# Reshaping a nanobody interface against a DUF7674 protein

The target is a DUF7674 domain-containing protein from Bacteroidota, and the binder is a 115-residue nanobody. Every structure and binding outcome here is computed, not measured.

Target sequence: MRNQVKTASSKAIQFAEITKNLIRKGNIARAKRCLGIAEQMLKSGNAETKNAISNIYVFSVSTFMEIHKCTIANLFPPMLRKEYIAQVNASGV

Starting design: QLQLVESGGGLVQAGGSMRLSCAASRNIENYGLGWHRQAPGKQRELVAKIRSDVTVYADSVKGRFTISRDNTKNTVYLQMNSLKVEDTAVYYCAAREYGGGEAYWGQGTQVTVSS

Backbone model:
Amino acid sequence: MRNQVKTASSKAIQFAEITKNLIRKGNIARAKRCLGIAEQMLKSGNAETKNAISNIYVFSVSTFMEIHKCTIANLFPPMLRKEYIAQVNASGV
Amino acid sequence: QLQLVESGGGLVQAGGSMRLSCAASRNIENYGLGWHRQAPGKQRELVAKIRSDVTVYADSVKGRFTISRDNTKNTVYLQMNSLKVEDTAVYYCAAREYGGGEAYWGQGTQVTVSS
């Protein structure tokens, strides 16, 4: 059995799954704490971390929230919300 | 398959208002929705887009146009105020299901703004 090297990308994938699972369970308080941590990583992380939060975490969590009818602009802290709006603006349809 | 049918276009005086409607053939609550337009001799351009509780507008229409949706009527709207001659175009409704997938387009409705 081979151990997988953890990257910023793989960590962001796991973090997004944790956040989505908390939302599924209705644990909004803990989900907001996860969003707050992601917010700080987007503000203060290195380039690799910022990229993983932007392109993996925000994309994955916002897609989940769209499907599950969560209010993204209301729940996302400012930097994550700005990133989501940028991603919406850049998408085709 | 999702079918989209625009209505509400026509002739309007500059400075006037008009509301476009786009009726979908099924429930739209799982869709991001948008309005695009194409003026004669120009490329199609985004006018407004709504996903979840977020809206995005082209700079040329900010403050004048409002996109909205009514999931109970499977309809998306574009309220156009303070119309200008340069708003003259065919307006298209577009949709894409959340989580990826095909984009669907309406056939378009003509808006003509006269001076």

Numbering runs sequentially along each chain, without an antibody scheme, and all replacements are in the binder.

In the starting design, CDR1 meets target Lys69 through Glu29 and Asn30. CDR2 spans the target loop around Thr71 and the helix bearing Tyr84 and Val88, while binder Arg51 forms a salt bridge with target Glu66. In CDR3, Tyr98 rests against target Glu66 and Ile67, and Arg96 against the target's last residue, Val93.

## 1. K49L+D53W

In CDR2, Lys49 hydrogen-bonds to target Val88 and Ser91 and touches Val93, while Asp53 bonds to the backbone of target Ile72 and Ala73. Next to the starting design, the K49L+D53W variant is predicted to bind better, and both replacements carry forward.

Leu49 nestles against target Val88, Gly92 and Val93, and Trp53 lies along target Lys69, Cys70 and Thr71. Framework His36 gains a hydrogen bond to target Gly92. Leucine plausibly suits the nonpolar valines better than a charged lysine does, though neither replacement is isolated.

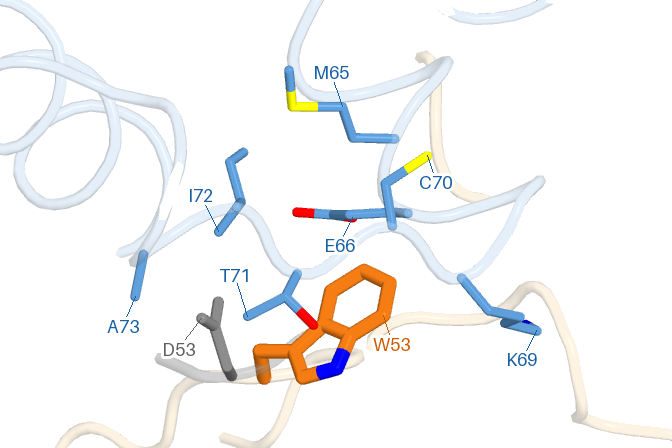
D53W is shown near target Lys69, Cys70 and Thr71, with the old side chain gray, the new one orange and target residues blue. Each close-up shows one of several predicted models, with close polar atoms joined by dashes; the discussion ignores those that don't recur across predictions.

## 2. E29W+G99M

Glu29 touches target Lys69 and bonds to it through the backbone; Gly99 in CDR3 only grazes target Phe59 and Thr63. Introduced into the best design so far, E29W+G99M impairs predicted binding and is dropped.

Trp29 keeps the same contacts, and Met99 reaches target Ile67. The contacts do not explain the loss.

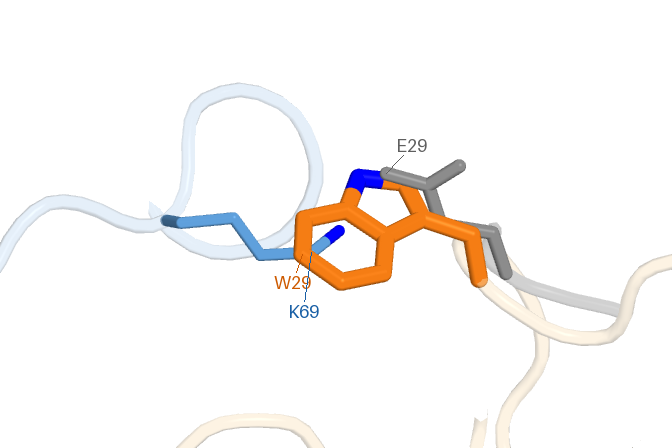
E29W is shown beside target Lys69.

## 3. W53D+Y98F

Trp53 lies along target Lys69 to Thr71, and Tyr98 against target Glu66 and Ile67. The computed outcome for W53D+Y98F, compared with the best design so far, is a wash, so neither is adopted.

Asp53 recovers its bonds to the target backbone, and Phe98 keeps the tyrosine's partners. Unless the effects cancel, neither the tryptophan nor the tyrosine hydroxyl matters much, which points tentatively to Leu49 for the earlier gain.

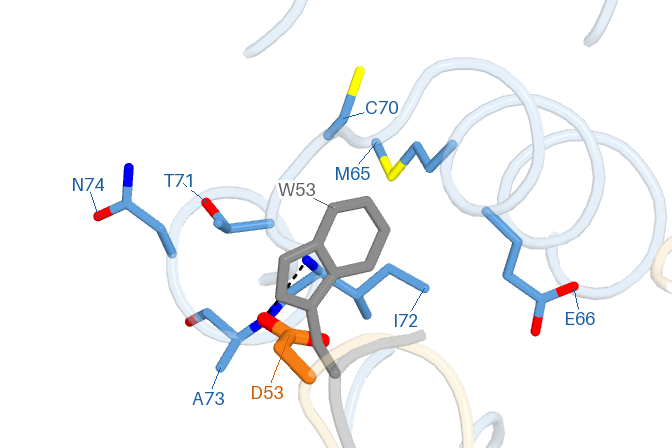
W53D is shown near target Thr71, Ile72 and Ala73.

## 4. R96Y+G100M

In CDR3, Arg96 hydrogen-bonds to target Ser91 and leans on Val93, while Gly100 skims target Phe59. Modelling R96Y+G100M suggests far poorer binding than for the best design so far.

No reliable pose emerges, so new contacts cannot be assigned. Tyrosine may be unable to reproduce arginine's hydrogen bonds, or the loop may need glycine's flexibility.

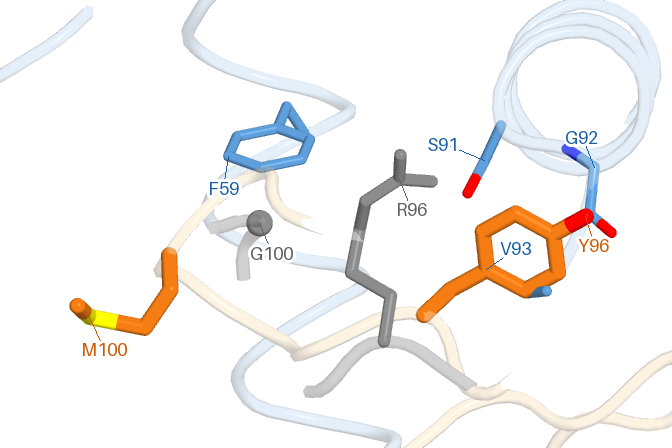
R96Y+G100M is laid onto the earlier design's pose, near target Phe59, Ser91 and Val93.

## 5. A94S+R96N

Ala94, at the base of CDR3, lightly touches target Val93, and Arg96 holds target Ser91. When A94S+R96N enters the best design so far, predicted binding is greatly weakened.

The placement is again uncertain. Removing Arg96 is common to this variant and the previous one, suggesting that its reach and charge matter, though it never changes alone.

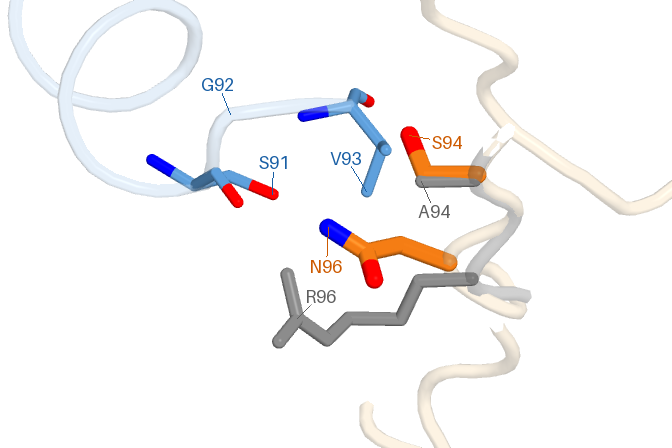
A94S+R96N is laid onto the earlier design's pose, near target Ser91, Gly92 and Val93.

## 6. R51Y+A95G

Arg51 pairs with target Glu66, touches Val88 and bonds to the Val93 backbone; Ala95 in CDR3 grazes target Val93. Next to the best design so far, the R51Y+A95G variant is predicted to bind far worse.

There is no dependable pose. Neutral tyrosine cannot form the salt bridge, a likely cost, and glycine may also loosen CDR3.

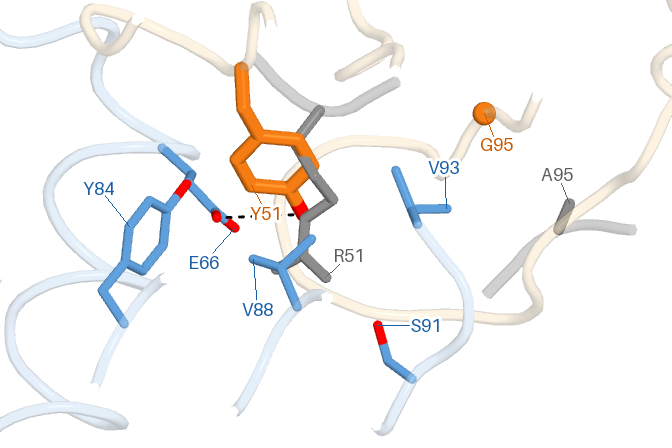
R51Y+A95G is shown with target Glu66, Val88 and Val93.

## 7. S52T+W53L

In CDR2, Ser52 bonds to the backbone of target Glu66, and Trp53 covers target Lys69 to Thr71. Introduced into the best design so far, S52T+W53L improves predicted binding, and both replacements carry forward alongside Leu49.

Thr52 keeps the hydrogen bond and adds contact with target Lys69. Leu53 meets target Ser62, Met65, Glu66, Thr71 and Tyr84. The smaller leucine appears to fit between the helices where tryptophan stays on the loop, although threonine may share the credit.

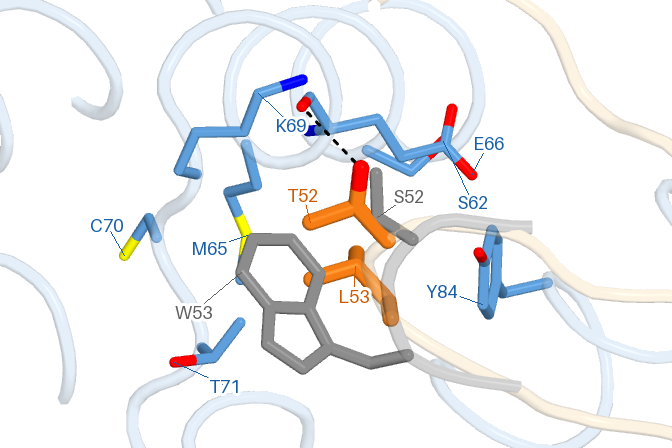
S52T+W53L is shown among target Ser62, Met65, Glu66, Lys69 and Tyr84.

## 8. G34R+G100S

Gly34 in CDR1 and Gly100 in CDR3 make marginal contact with target Val93 and Phe59, respectively. The computed outcome for G34R+G100S, against the best design so far, is a large loss.

The complex cannot be placed with confidence. Arginine may crowd the target's tail, or serine may disturb the CDR3 turn.

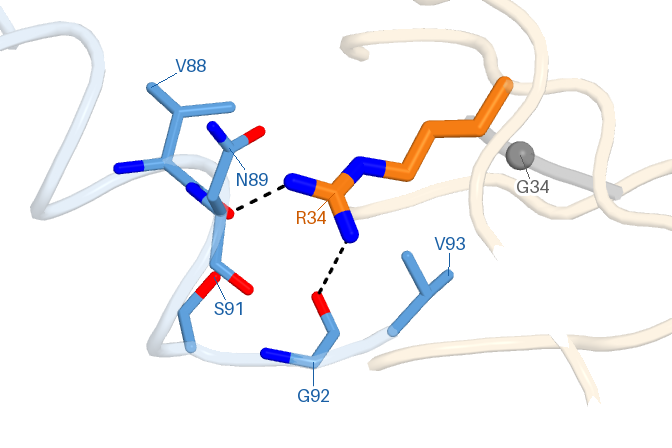
G34R is shown near target Ser91, Gly92 and Val93.

## 9. N30V+A94M

Asn30 hydrogen-bonds to target Lys69, and Ala94 brushes target Val93. Modelling N30V+A94M suggests much poorer binding than for the best design so far.

Val30 has no stable contact, and binder Glu29 loses its bond to target Lys69. Met94 reaches target Gly92 and Val93, but binder Leu49 loses touch with that glycine. The added bulk apparently fails to make up for the disrupted contacts.

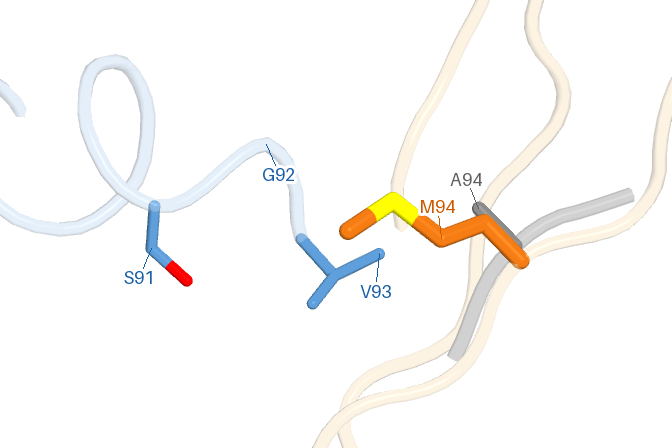
A94M is shown beside target Ser91, Gly92 and Val93.

## 10. N30D+R51K

Asn30 bonds to target Lys69, while Arg51 pairs with target Glu66 and touches Val88 and Val93. When N30D+R51K enters the best design so far, predicted binding is sharply weakened.

Asp30 and Lys51 form salt bridges with target Lys69 and Glu66, respectively. However, hydrogen bonds from Glu29 to target Lys69 and from Arg96 to target Ser91 disappear. Matching charges seems insufficient when the surrounding geometry shifts.

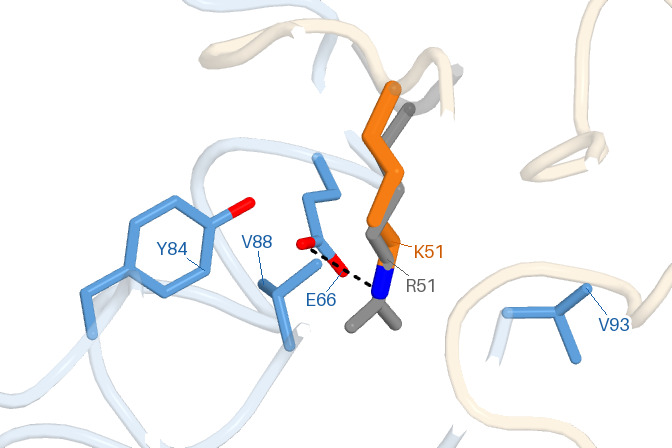
R51K is shown with target Glu66, Tyr84, Val88 and Val93.

## 11. G32W+Y98N

Gly32 in CDR1 grazes target Val93, and Tyr98 rests on target Glu66 and Ile67. Next to the best design so far, the G32W+Y98N variant is expected to bind far worse.

No trustworthy pose results. Tryptophan may be too large beside the target's tail, and asparagine lacks the ring's broad packing surface.

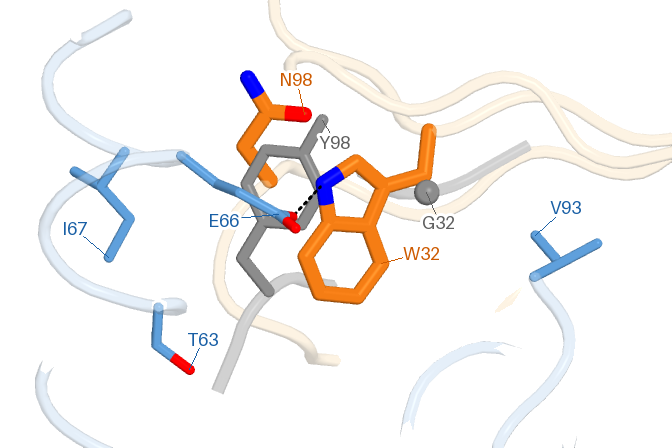
G32W+Y98N is shown with target Glu66, Ile67 and Val93.

## 12. N30H+Y98R

Asn30 engages target Lys69, and Tyr98 covers target Glu66 and Ile67. Introduced into the best design so far, N30H+Y98R severely impairs predicted binding.

His30 only skims target Ile67, and Arg98 trades packing for a salt bridge with target Glu66. Despite new contacts at the target's tail, binder Glu29 and Arg96 lose hydrogen bonding. Losing the ring, the hold on target Lys69, or both probably outweighs the new charge pair.

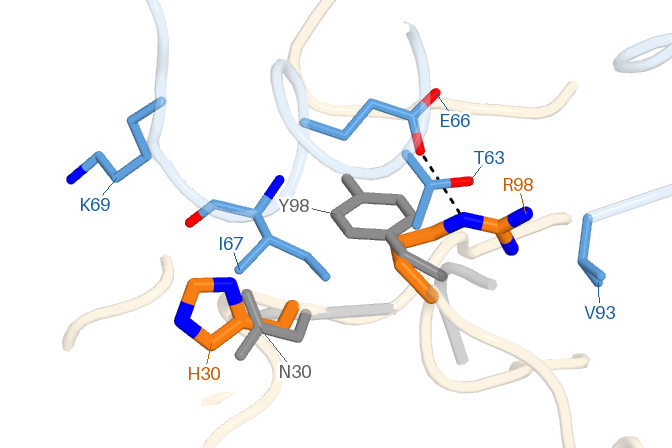
N30H+Y98R is shown near target Glu66, Ile67 and Lys69.

## 13. G32A+L49K

Gly32 brushes target Val93, and Leu49 sits against target Val88, Gly92 and Val93. The computed outcome for G32A+L49K, relative to the best design so far, is a large loss.

Ala32 makes little contact. Lys49 regains hydrogen bonds to target Val88 and Ser91, but binder His36, Arg51 and Arg96 each lose some contact with the tail. This fits a preference for leucine, although Ala32 may contribute.

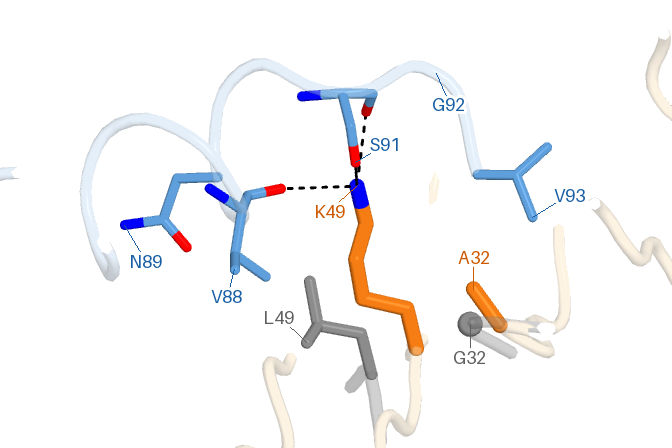
G32A+L49K is shown with target Val88, Ser91, Gly92 and Val93.

## 14. Y98L+G100I

Tyr98 lies against target Glu66 and Ile67, and Gly100 skims target Phe59. Modelling Y98L+G100I suggests far poorer binding than for the best design so far.

Leu98 keeps the same partners, Ile100 finds no lasting contact, and Arg96 loses a bond to target Ser91. Branched isoleucine may distort CDR3, or leucine may substitute poorly for a flat ring.

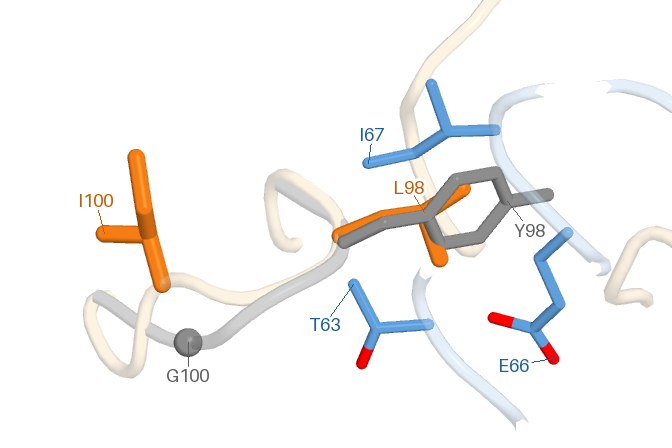
Y98L+G100I is shown near target Thr63, Glu66 and Ile67.

## 15. L49F+V56I

In CDR2, Leu49 contacts target Val88, Gly92 and Val93, while Val56 grazes target Asn89. When L49F+V56I enters the best design so far, predicted binding is weakened.

Phe49 keeps the valines, but both it and binder His36 lose packing against target Gly92, and Val54 loses target Val88. Ile56 stays peripheral. Shape, as well as hydrophobicity, seems to matter at position 49.

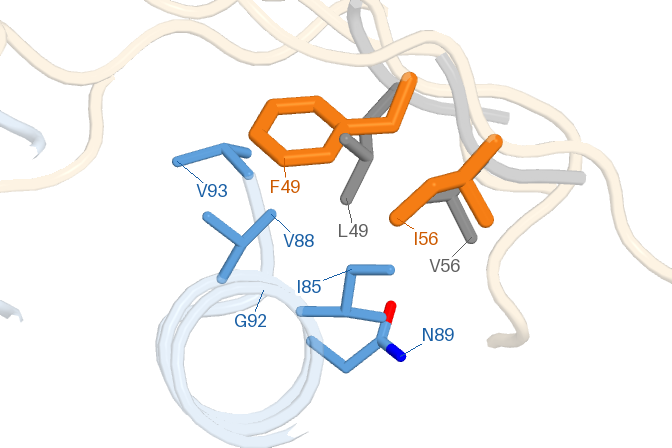
L49F+V56I is shown with target Ile85, Val88, Asn89 and Val93.

## 16. G32A+V56A

Gly32 and Val56 lightly touch target Val93 and Asn89, respectively. Next to the best design so far, the G32A+V56A variant is predicted to bind worse.

Ala32 presses on target Val93, Leu49 loses target Gly92, and Ala56 remains marginal. Even a methyl group may displace the tail, though trimming Val56 could also matter.

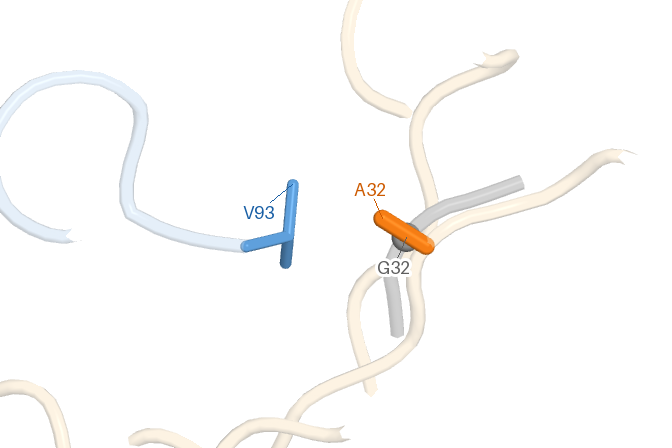
G32A is shown beside target Val93.

## The resulting design

The best design is variant 7, which carries K49L+S52T+D53L relative to the start and is predicted to bind far better than the starting nanobody.

Final sequence: QLQLVESGGGLVQAGGSMRLSCAASRNIENYGLGWHRQAPGKQRELVALIRTLVTVYADSVKGRFTISRDNTKNTVYLQMNSLKVEDTAVYYCAAREYGGGEAYWGQGTQVTVSS

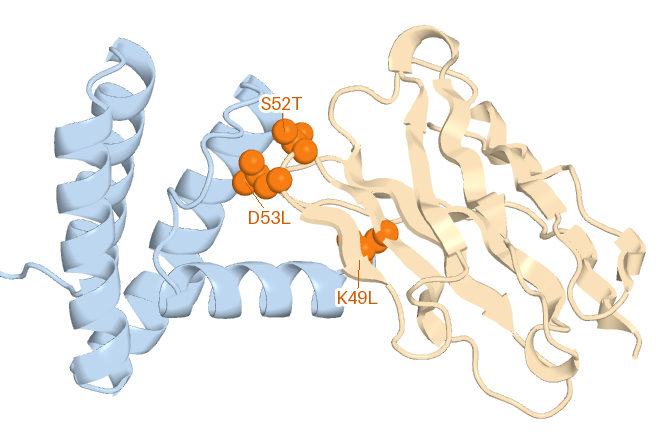
The final complex is shown with the target pale blue, the binder pale orange and side chains that differ from the start as orange spheres.

## What this target wants

Because replacements come in pairs, preferences at single positions are inferences. The predictions favor medium-sized aliphatic side chains in CDR2: Leu49 against target Val88, Gly92 and Val93, and Leu53 between target Met65 and Tyr84. Beside them, Thr52 combines packing with a hydrogen bond to the backbone of target Glu66.

They also favor keeping the polar anchors: Arg51 for target Glu66, Arg96 for target Ser91, and Asn30 for target Lys69. Binder position 98 appears to need an aromatic ring over target Glu66 and Ile67.

The predictions disfavor variants with lysine or phenylalanine at binder position 49, larger residues at 32, 34 or 94 near the target's tail, or replacements for Gly100. New salt bridges and extra contacts bring no predicted benefit in variants that also disturb the existing anchors.